Researcher: A phenylalanine on a helix, with arginines and lysines nearby, marks the site on our target, a KTSC domain-containing protein from a Verrucomicrobiota bacterium.

The target sequence is: MNMYAHPVKLAAVDAEMFESVGYVDGSRSLFIKFRNAPALCFEKVPRFRYQGLLAAPRKDAYYKTFIKDQFIAKAVEFPAAG

The starting antibody Fv is: VH: QVQLVQSGAEVKKPGSSVKVSCKASGGDYDYYHISWVRQAPGQGLEWMGWIVIQDGDTNYAQKFQGRVIITADESSNTAYMELNSLKSEDTAVYYCAKRMDDDDNDPESPNSSIFGIWGQGTMVTVSS VL: DIVLTQTPLSLPVSLGDQASISCRSSQSLQSSDLSNRLHWYLQKPGQSPKLLIYKLSNRASGVPDRFSGSGSGTDFTLKISRVEAEDLGVYFCSQSLLGLRTTFGAGTKLELK

Backbone model:
């Protein structure tokens, strides 16, 4: 048993800026793994913003419009894939 | 080339309401982030709020909170600004302006509202 | 809200003069990427405002290179190296640092002596 397991499951997405996203309902945390930048965790994000990001035809535009400057973000690291 | 075309001038009595429209056309942007900005005669520019037409997400300047309602109709790509309980000091030209899309792909580079395209303005006169 | 203070409020010039307009912010406009989020607009008589300079020093399309912007943090300057008749009007600085909420300076009127 991993004594600490990361609670977020990342889904791969078709975007230029980022490769995968995940959401944790309990903490309302949106995780984005960028292709060429540190991963970010956005705080207090409503679930519909995560769902909208997944559904958006141009996800980079959605991120820039509704996520980037709308929520407090902090850098995060994910465990290396084993 | 996007253009913003606003509804025509209005003359209103104190205590009434006005609703100004701003139709965006001629572009293929994913999202239209529209701000409303007013200018009383001989005065400066005063930001009132913004809306994203496609989503209806809004943000209001504190001065106008409770008196202004900004809405949109996605099917016509039109934003509306409604100002209630009009007073003589609300006499102004009301502009809509579109925020430029940010070309920067840096995920941590914060956006700015850079108004690259402005409507022609709508004069609203409030007199008794 | 972030307050922007422009000086002077009126700037009389002769054609060919150099002009400088100041904008001061009540708090830093420097973003986490070290860029400064200050913009300049020109409103000619009877017209809508037009974007002149964005993010401190970037000229909008069609803006001549006699216009330049500089500064950092809280102190910003718009300079016109040789004033032409088409430059007359009111200059506004603006910012939209958080939540894309915008404030404007009160304006500086550039006018002939």
């Amino acid at each position: 048993m991993n004594m600490y397991a990361h609670p977020v499951k990342l889904a791969a997405v078709d975007a230029e800026m980022f490769e995968s996203v995940g959401y944790v309902d309990g903490s309302r945390s949106l995780f984005i793994k960028f292709r060429n930048a540190p991963a970010l965790c956005f705080e207090k994000v409503p679930r519909f913003r995560y769902q909208g990001l997944l559904a958006a035809p141009r996800k980079d535009a959605y991120y820039k419009t509704f996520i980037k400057d709308q929520f407090i973000a902090k850098a995060v690291e994910f465990p290396a894939a084993g | 080339q996007v253009q913003l075309v606003q509804s025509g001038a209005e003359v209103k009595k104190p205590g009434s309401s006005v609703k100004v429209s701003c139709k965006a056309s001629g572009g293929d942007y994913d999202y239209y982030h529209i701000s409303w900005v007013r200018q009383a005669p001989g005065q400066g520019l005063e930001w009132m709020g913004w809306i994203v037409i496609q989503d209806g997400d809004t943000n209001y300047a504190q001065k106008f909170q409770g008196r202004v309602i900004i809405t949109a109709d996605e099917s016509s790509n039109t934003a509306y600004m409604e100002l209630n309980s009009l007073k003589s000091e609300d006499t102004a030209v009301y502009y809509c302006a579109k925020r430029m899309d940010d070309d920067d792909n840096d995920p941590e580079s914060p956006n700015s509202s850079i108004f690259g395209i402005w409507g022609q303005g709508t004069m609203v006169t409030v007199s008794s | 809200d972030i307050v922007l203070t422009q000086t002077p409020l009126s700037l009389p010039v002769s054609l060919g003069d150099q002009a400088s307009i100041s904008c001061r912010s009540s708090q830093s406009l420097q973003s986490s990427d070290l860029s400064n989020r200050l913009h300049w607009y020109l409103q000619k008589p009877g017209q809508s405002p037009k974007l002149l300079i964005y993010k401190l020093s970037n000229r909008a399309s069609g803006v001549p290179d006699r216009f330049s912007g500089s500064g950092s943090g809280t102190d910003f300057t718009l300079k016109i190296s040789r004033v032409e008749a088409e430059d007359l009007g009111v200059y506004f600085c603006s910012q939209s640092l958080l939540g894309l909420r915008t404030t404007f300076g009160a304006g500086t009127k550039l006018e002939l002596k």

Modeller: That residue is Phe66. Binder residues are labelled VH or VL, the rest belong to the target, and numbering is sequential along each chain. Every structure and outcome here is computed, and none is measured.

Researcher: In which direction do VH tyrosine 31 to tryptophan and tryptophan 50 to tyrosine push binding?

Modeller: Steeply downward, in the prediction. VH Tyr31 rests against Ala61, Tyr62, Thr65 and Phe66, while VH Trp50 has no consistent contact. The variant cannot be placed reliably, and neither mutation can be blamed alone.

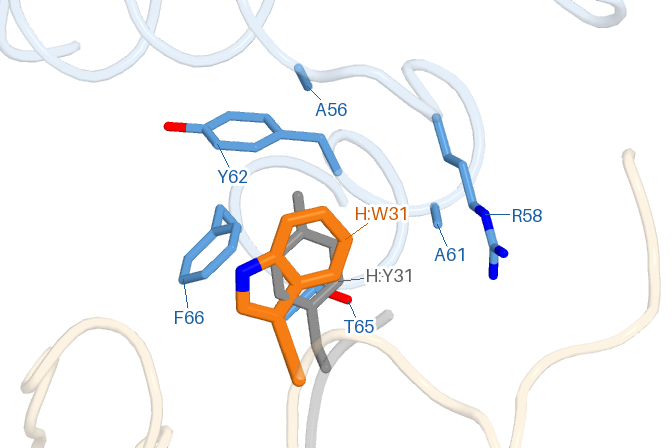
VH tyrosine 31 to tryptophan, with the old side chain gray, the new one orange, and target residues including Tyr62 and Phe66 blue. Each close-up shows one of several predicted models, with close polar atoms joined by dashes; the description keeps to bonds found in a majority of the models.

Researcher: Is a variant with VH aspartate 30 to tryptophan and aspartate 55 to valine going to bind worse?

Modeller: Yes, it is predicted to. The aspartates form salt bridges with Arg58 and Arg49 respectively. No dependable pose emerges, but uncharged replacements cannot keep those bridges, which may explain the loss.

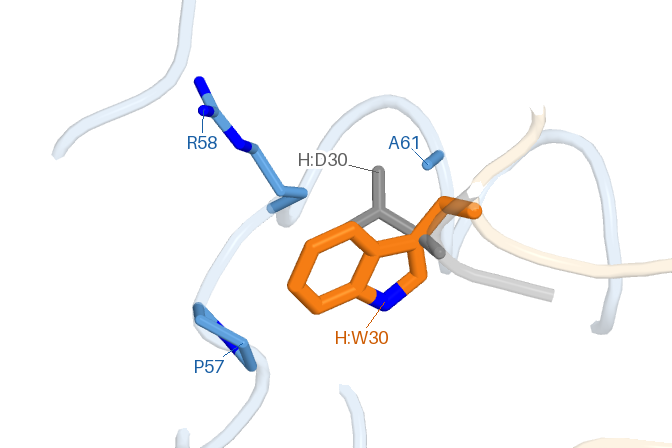
VH aspartate 30 to tryptophan, beside Arg58 and Ala61.

Researcher: With VL leucine 98 to arginine and leucine 100 to asparagine, is binding tighter or looser?

Modeller: Tighter, as modelled, so this becomes the working design. VL Arg98 grazes Asp69 where leucine has no stable contact, and VL position 100 brushes Gln70 either way. VH Asn111 actually loses some interactions, so the contacts leave the gain unexplained.

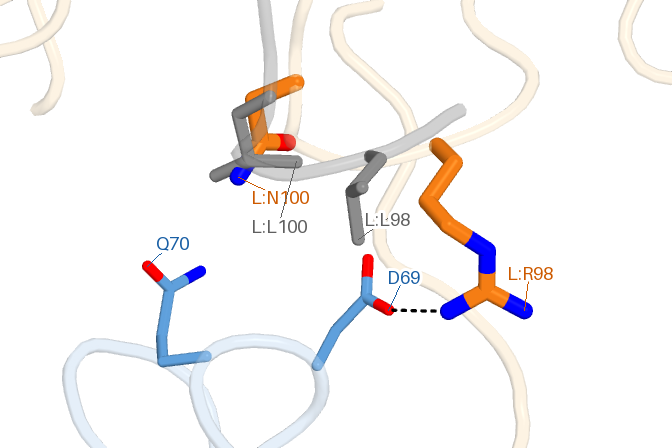
VL leucine 98 to arginine and leucine 100 to asparagine, near Asp69 and Gln70.

Researcher: Is it a downgrade to combine VH aspartate 57 to tyrosine, aspartate 102 to tyrosine and serine 109 to tryptophan with VL glycine 99 to histidine?

Modeller: Yes, a large predicted downgrade. The aspartates pair with Arg49 and Lys68, while the backbones of VH Ser109 and VL Gly99 bond to Lys68 and Asp69. Lost charge and added bulk could both hurt, though the variant's placement is too uncertain to tell.

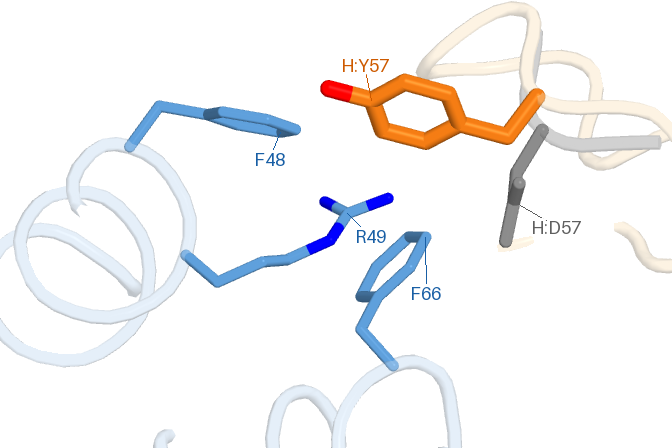
VH aspartate 57 to tyrosine, laid onto the earlier pose near Arg49 and Phe66.

Researcher: How would you sort VH aspartate 30 to arginine with tyrosine 31 to isoleucine: stronger, weaker or unchanged?

Modeller: Much weaker, by computation, with no trustworthy pose. A positive charge replaces the partner of Arg58, and the ring lying against the target helix disappears. Either could be costly.

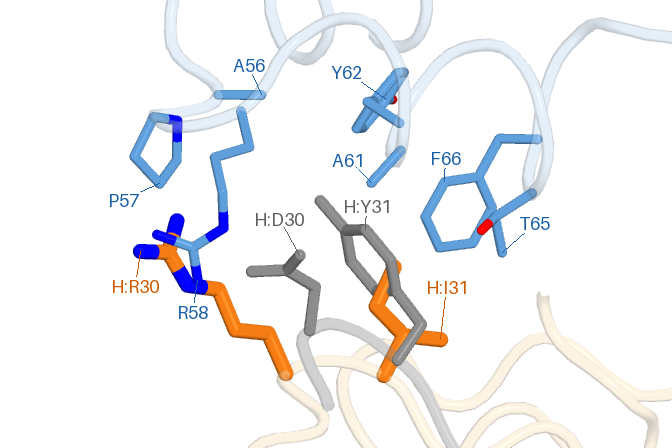
VH aspartate 30 to arginine and tyrosine 31 to isoleucine, overlaid on the earlier pose by Arg58 and Tyr62.

Researcher: True or false: binding stays about equal with VH tyrosine 31 to glycine, aspartate 57 to methionine and asparagine 111 to serine, plus VL asparagine 100 to proline?

Modeller: False; expected binding is far worse. The mutations remove the ring on the helix and a salt bridge to Arg49, and alter residues that bond to the Lys68 backbone and skim Gln70. The new contacts cannot be assigned with confidence.

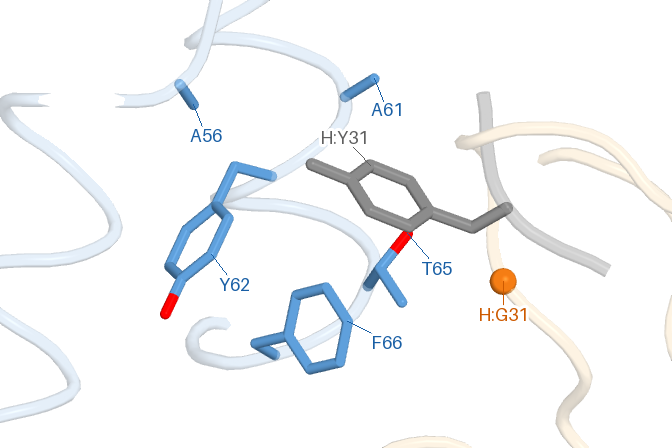
VH tyrosine 31 to glycine, facing Ala61, Tyr62, Thr65 and Phe66.

Researcher: Which way do VH aspartate 57 to serine and glutamate 108 to tyrosine move binding?

Modeller: Upward in the prediction, and both join the working design. VH Glu108 touches only Leu40, whereas tyrosine also covers Ala37 and Pro38 and hydrogen-bonds to the Pro38 backbone. VH Ser57 gives up the Arg49 salt bridge, and VH Trp50 now meets Gln70. A ring plausibly suits the nonpolar patch better than a carboxylate, though its effect is not isolated.

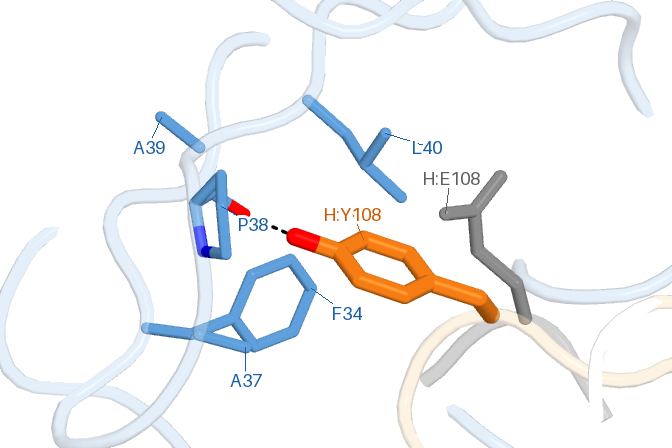
VH glutamate 108 to tyrosine, with Ala37, Pro38 and Leu40.

Researcher: Does binding suffer with VH valine 52 to isoleucine, serine 57 to glutamate and asparagine 105 to aspartate, plus VL serine 35 to tyrosine?

Modeller: Yes, severely, as modelled. Beforehand, VH Val52 lies against Thr65 and Phe66, and VH Asn105 touches Met17 and bonds to Lys64; the serines make little or no contact. The variant has no clear pose, so repulsion between VH Asp105 and nearby Glu16 is only a possibility.

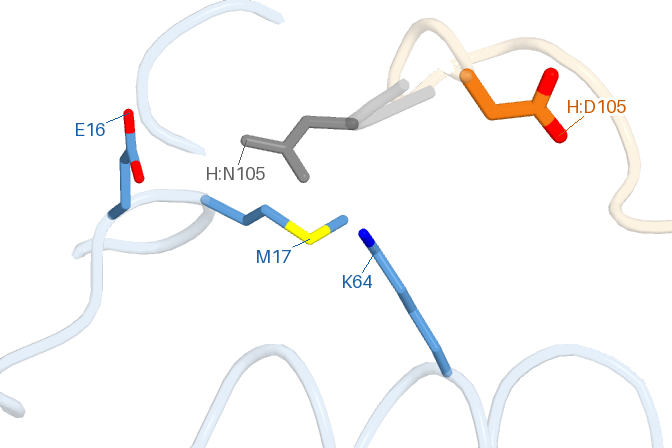
VH asparagine 105 to aspartate, superimposed on the earlier pose near Glu16, Met17 and Lys64.

Researcher: Do VH aspartate 30 to lysine and VL glycine 99 to tyrosine tighten or loosen binding?

Modeller: They are predicted to loosen it greatly. VH Lys30 puts a positive charge beside Arg58, probably turning attraction into repulsion. VL Tyr99 presses on Asp69, which glycine only grazes, while VH Asn105 loses its hold on Met17 and Lys64.

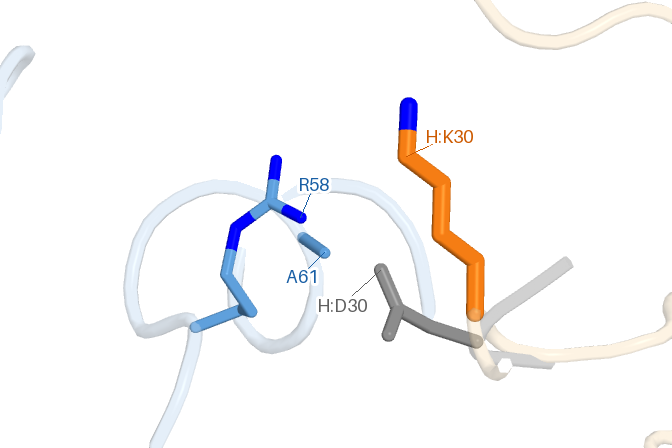
VH aspartate 30 to lysine, next to Arg58 and Ala61.

Researcher: Should VH proline 107 to arginine with serine 109 to lysine count as a downgrade?

Modeller: Yes, a major one in the computation. VH Pro107 nestles against Phe34 and Ala37, and the backbones at these two positions bond to Tyr63 and Lys68. No convincing pose remains; perhaps the loop needs proline's rigidity, or tolerates positive charge poorly near the target's lysines.

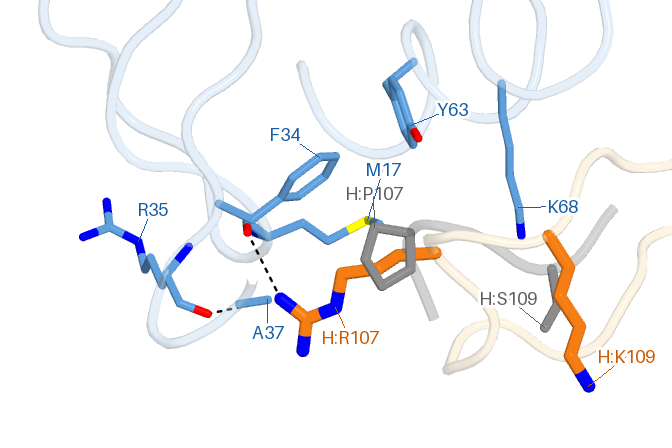
VH proline 107 to arginine and serine 109 to lysine, near Phe34, Tyr63 and Lys68.

Researcher: Stronger, weaker or unchanged: VH valine 52 to isoleucine, with VL serine 32 to arginine, serine 35 to leucine and arginine 98 to leucine?

Modeller: A stronger predicted binder, and the new working design. The restored VL Leu98 lies against Asp69, Gln70 and Phe71, where arginine now lacks a lasting contact, and VL Arg37 gains a salt bridge to Asp69. VH position 52 keeps its partners, and VL positions 32 and 35 make no regular contact. The leucine's packing may help, but the credit belongs to the set.

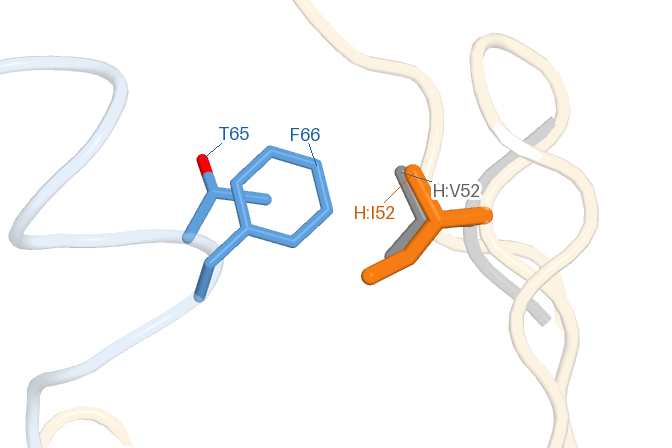
VH valine 52 to isoleucine, against Thr65 and Phe66.

Researcher: True or false: VH histidine 33 to leucine with isoleucine 52 to valine binds about like the working design?

Modeller: False; modelled binding improves, and both are kept. Neither residue at VH position 33 steadily touches the target, and VH Val52 still meets Thr65 and Phe66. The benefit may be indirect: VH Ser57 bonds to Arg49, VH Arg99 bonds to the Lys64 backbone and VH Trp50 regains contact with Gln70, although the VL Arg37 bridge goes.

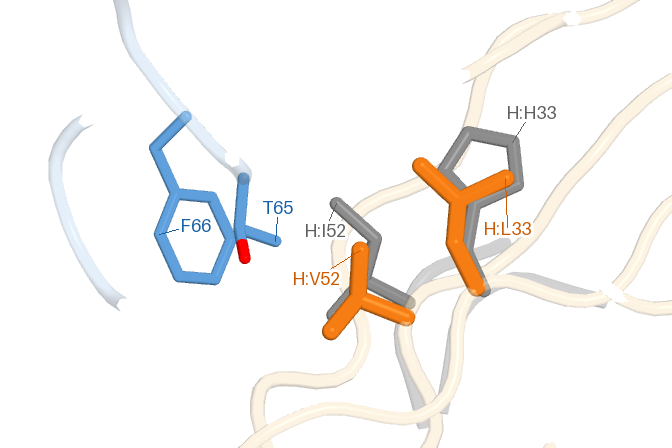
VH histidine 33 to leucine and isoleucine 52 to valine, with Thr65 and Phe66.

Researcher: Where does binding go with VH aspartate 30 to glycine, tyrosine 31 to tryptophan, aspartate 102 to asparagine and aspartate 106 to tyrosine?

Modeller: Sharply downward, by prediction. VH Trp31 keeps the helix contacts and VH Tyr106 keeps a backbone bond to Lys68. However, VH Gly30 and VH Asn102 forfeit the salt bridges to Arg58 and Lys68, making lost charge a likely contributor.

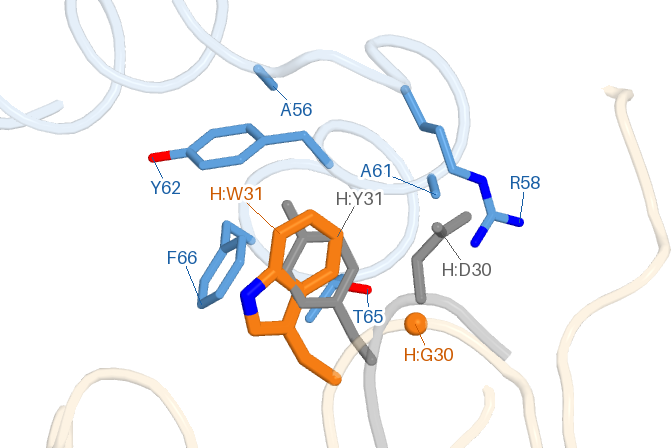
VH aspartate 30 to glycine and tyrosine 31 to tryptophan, by Arg58, Tyr62 and Phe66.

Researcher: Is binding worse with VH valine 52 to leucine and serine 109 to leucine?

Modeller: Yes, far worse in the model. VH Leu52 keeps Phe66 but loses Thr65, and VH Asp55 slips off Phe66, while VH Leu109 retains the backbone bond to Lys68. Branching close to the backbone, as in valine and isoleucine, may fit VH position 52 better, though either leucine could be responsible.

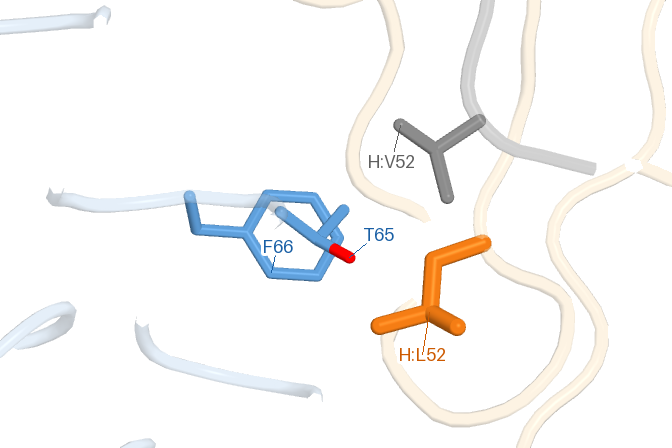
VH valine 52 to leucine, beside Thr65 and Phe66.

Researcher: Is binding tighter or looser with VH leucine 33 to phenylalanine, serine 57 to glycine, asparagine 105 to proline and tyrosine 108 to leucine?

Modeller: Much looser, as computed. VH Phe33 only skims Thr65 and Gln70, and the other mutations remove hydrogen bonds to Arg49, Lys64 and the Pro38 backbone. VH Leu108 still covers the nonpolar patch, suggesting that packing alone cannot offset those losses.

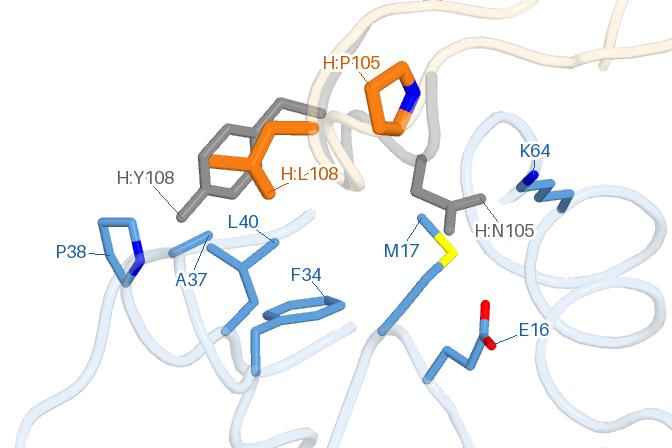
VH asparagine 105 to proline and tyrosine 108 to leucine, near Met17, Pro38, Leu40 and Lys64.

Researcher: Which design is best overall?

Modeller: The working design, which is predicted to bind far better than the start and has a confidently modelled interface. It carries VH Leu33, Ser57 and Tyr108, and VL Arg32, Leu35 and Asn100.

Its sequence is: VH: QVQLVQSGAEVKKPGSSVKVSCKASGGDYDYYLISWVRQAPGQGLEWMGWIVIQDGSTNYAQKFQGRVIITADESSNTAYMELNSLKSEDTAVYYCAKRMDDDDNDPYSPNSSIFGIWGQGTMVTVSS VL: DIVLTQTPLSLPVSLGDQASISCRSSQSLQSRDLLNRLHWYLQKPGQSPKLLIYKLSNRASGVPDRFSGSGSGTDFTLKISRVEAEDLGVYFCSQSLLGNRTTFGAGTKLELK

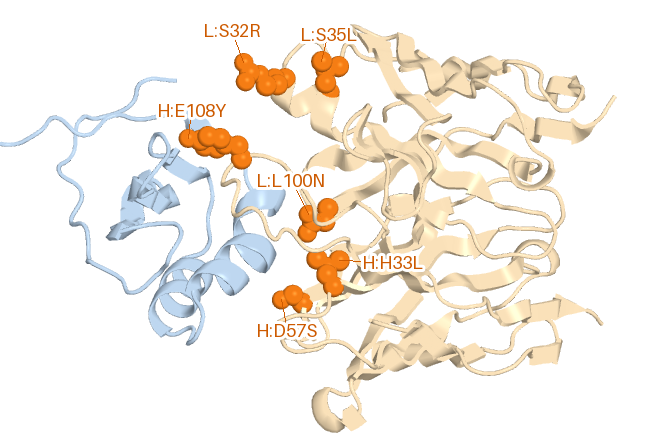
The final complex, with the target pale blue, the binder pale orange and side chains that differ from the start as orange spheres.

Researcher: What does this target want from a binder?

Modeller: The predictions favor acidic residues facing its positive charges: VH Asp30 at Arg58, VH Asp55 at Arg49 and VH Asp102 at Lys68. At VH position 57, a hydrogen-bonding serine suffices. Against the helix bearing Thr65 and Phe66, they favor aromatic VH Tyr31 and compact, branched VH Val52.

In the long VH loop, they favor polar VH Asn105 at Lys64, rigid VH Pro107 at Phe34, and VH Tyr108 both packing and hydrogen-bonding around Pro38. VL Leu98 adds nonpolar contact near Phe71, while small VH Ser109 and VL Gly99 bond through their backbones.

Because the mutations come in groups, the warnings are inferences: avoid positive charge facing Arg58, stripping the acids at VH positions 30, 55 and 102, replacing VH Tyr31, Asn105 or Pro107, and adding bulk at VH position 109 or VL position 99.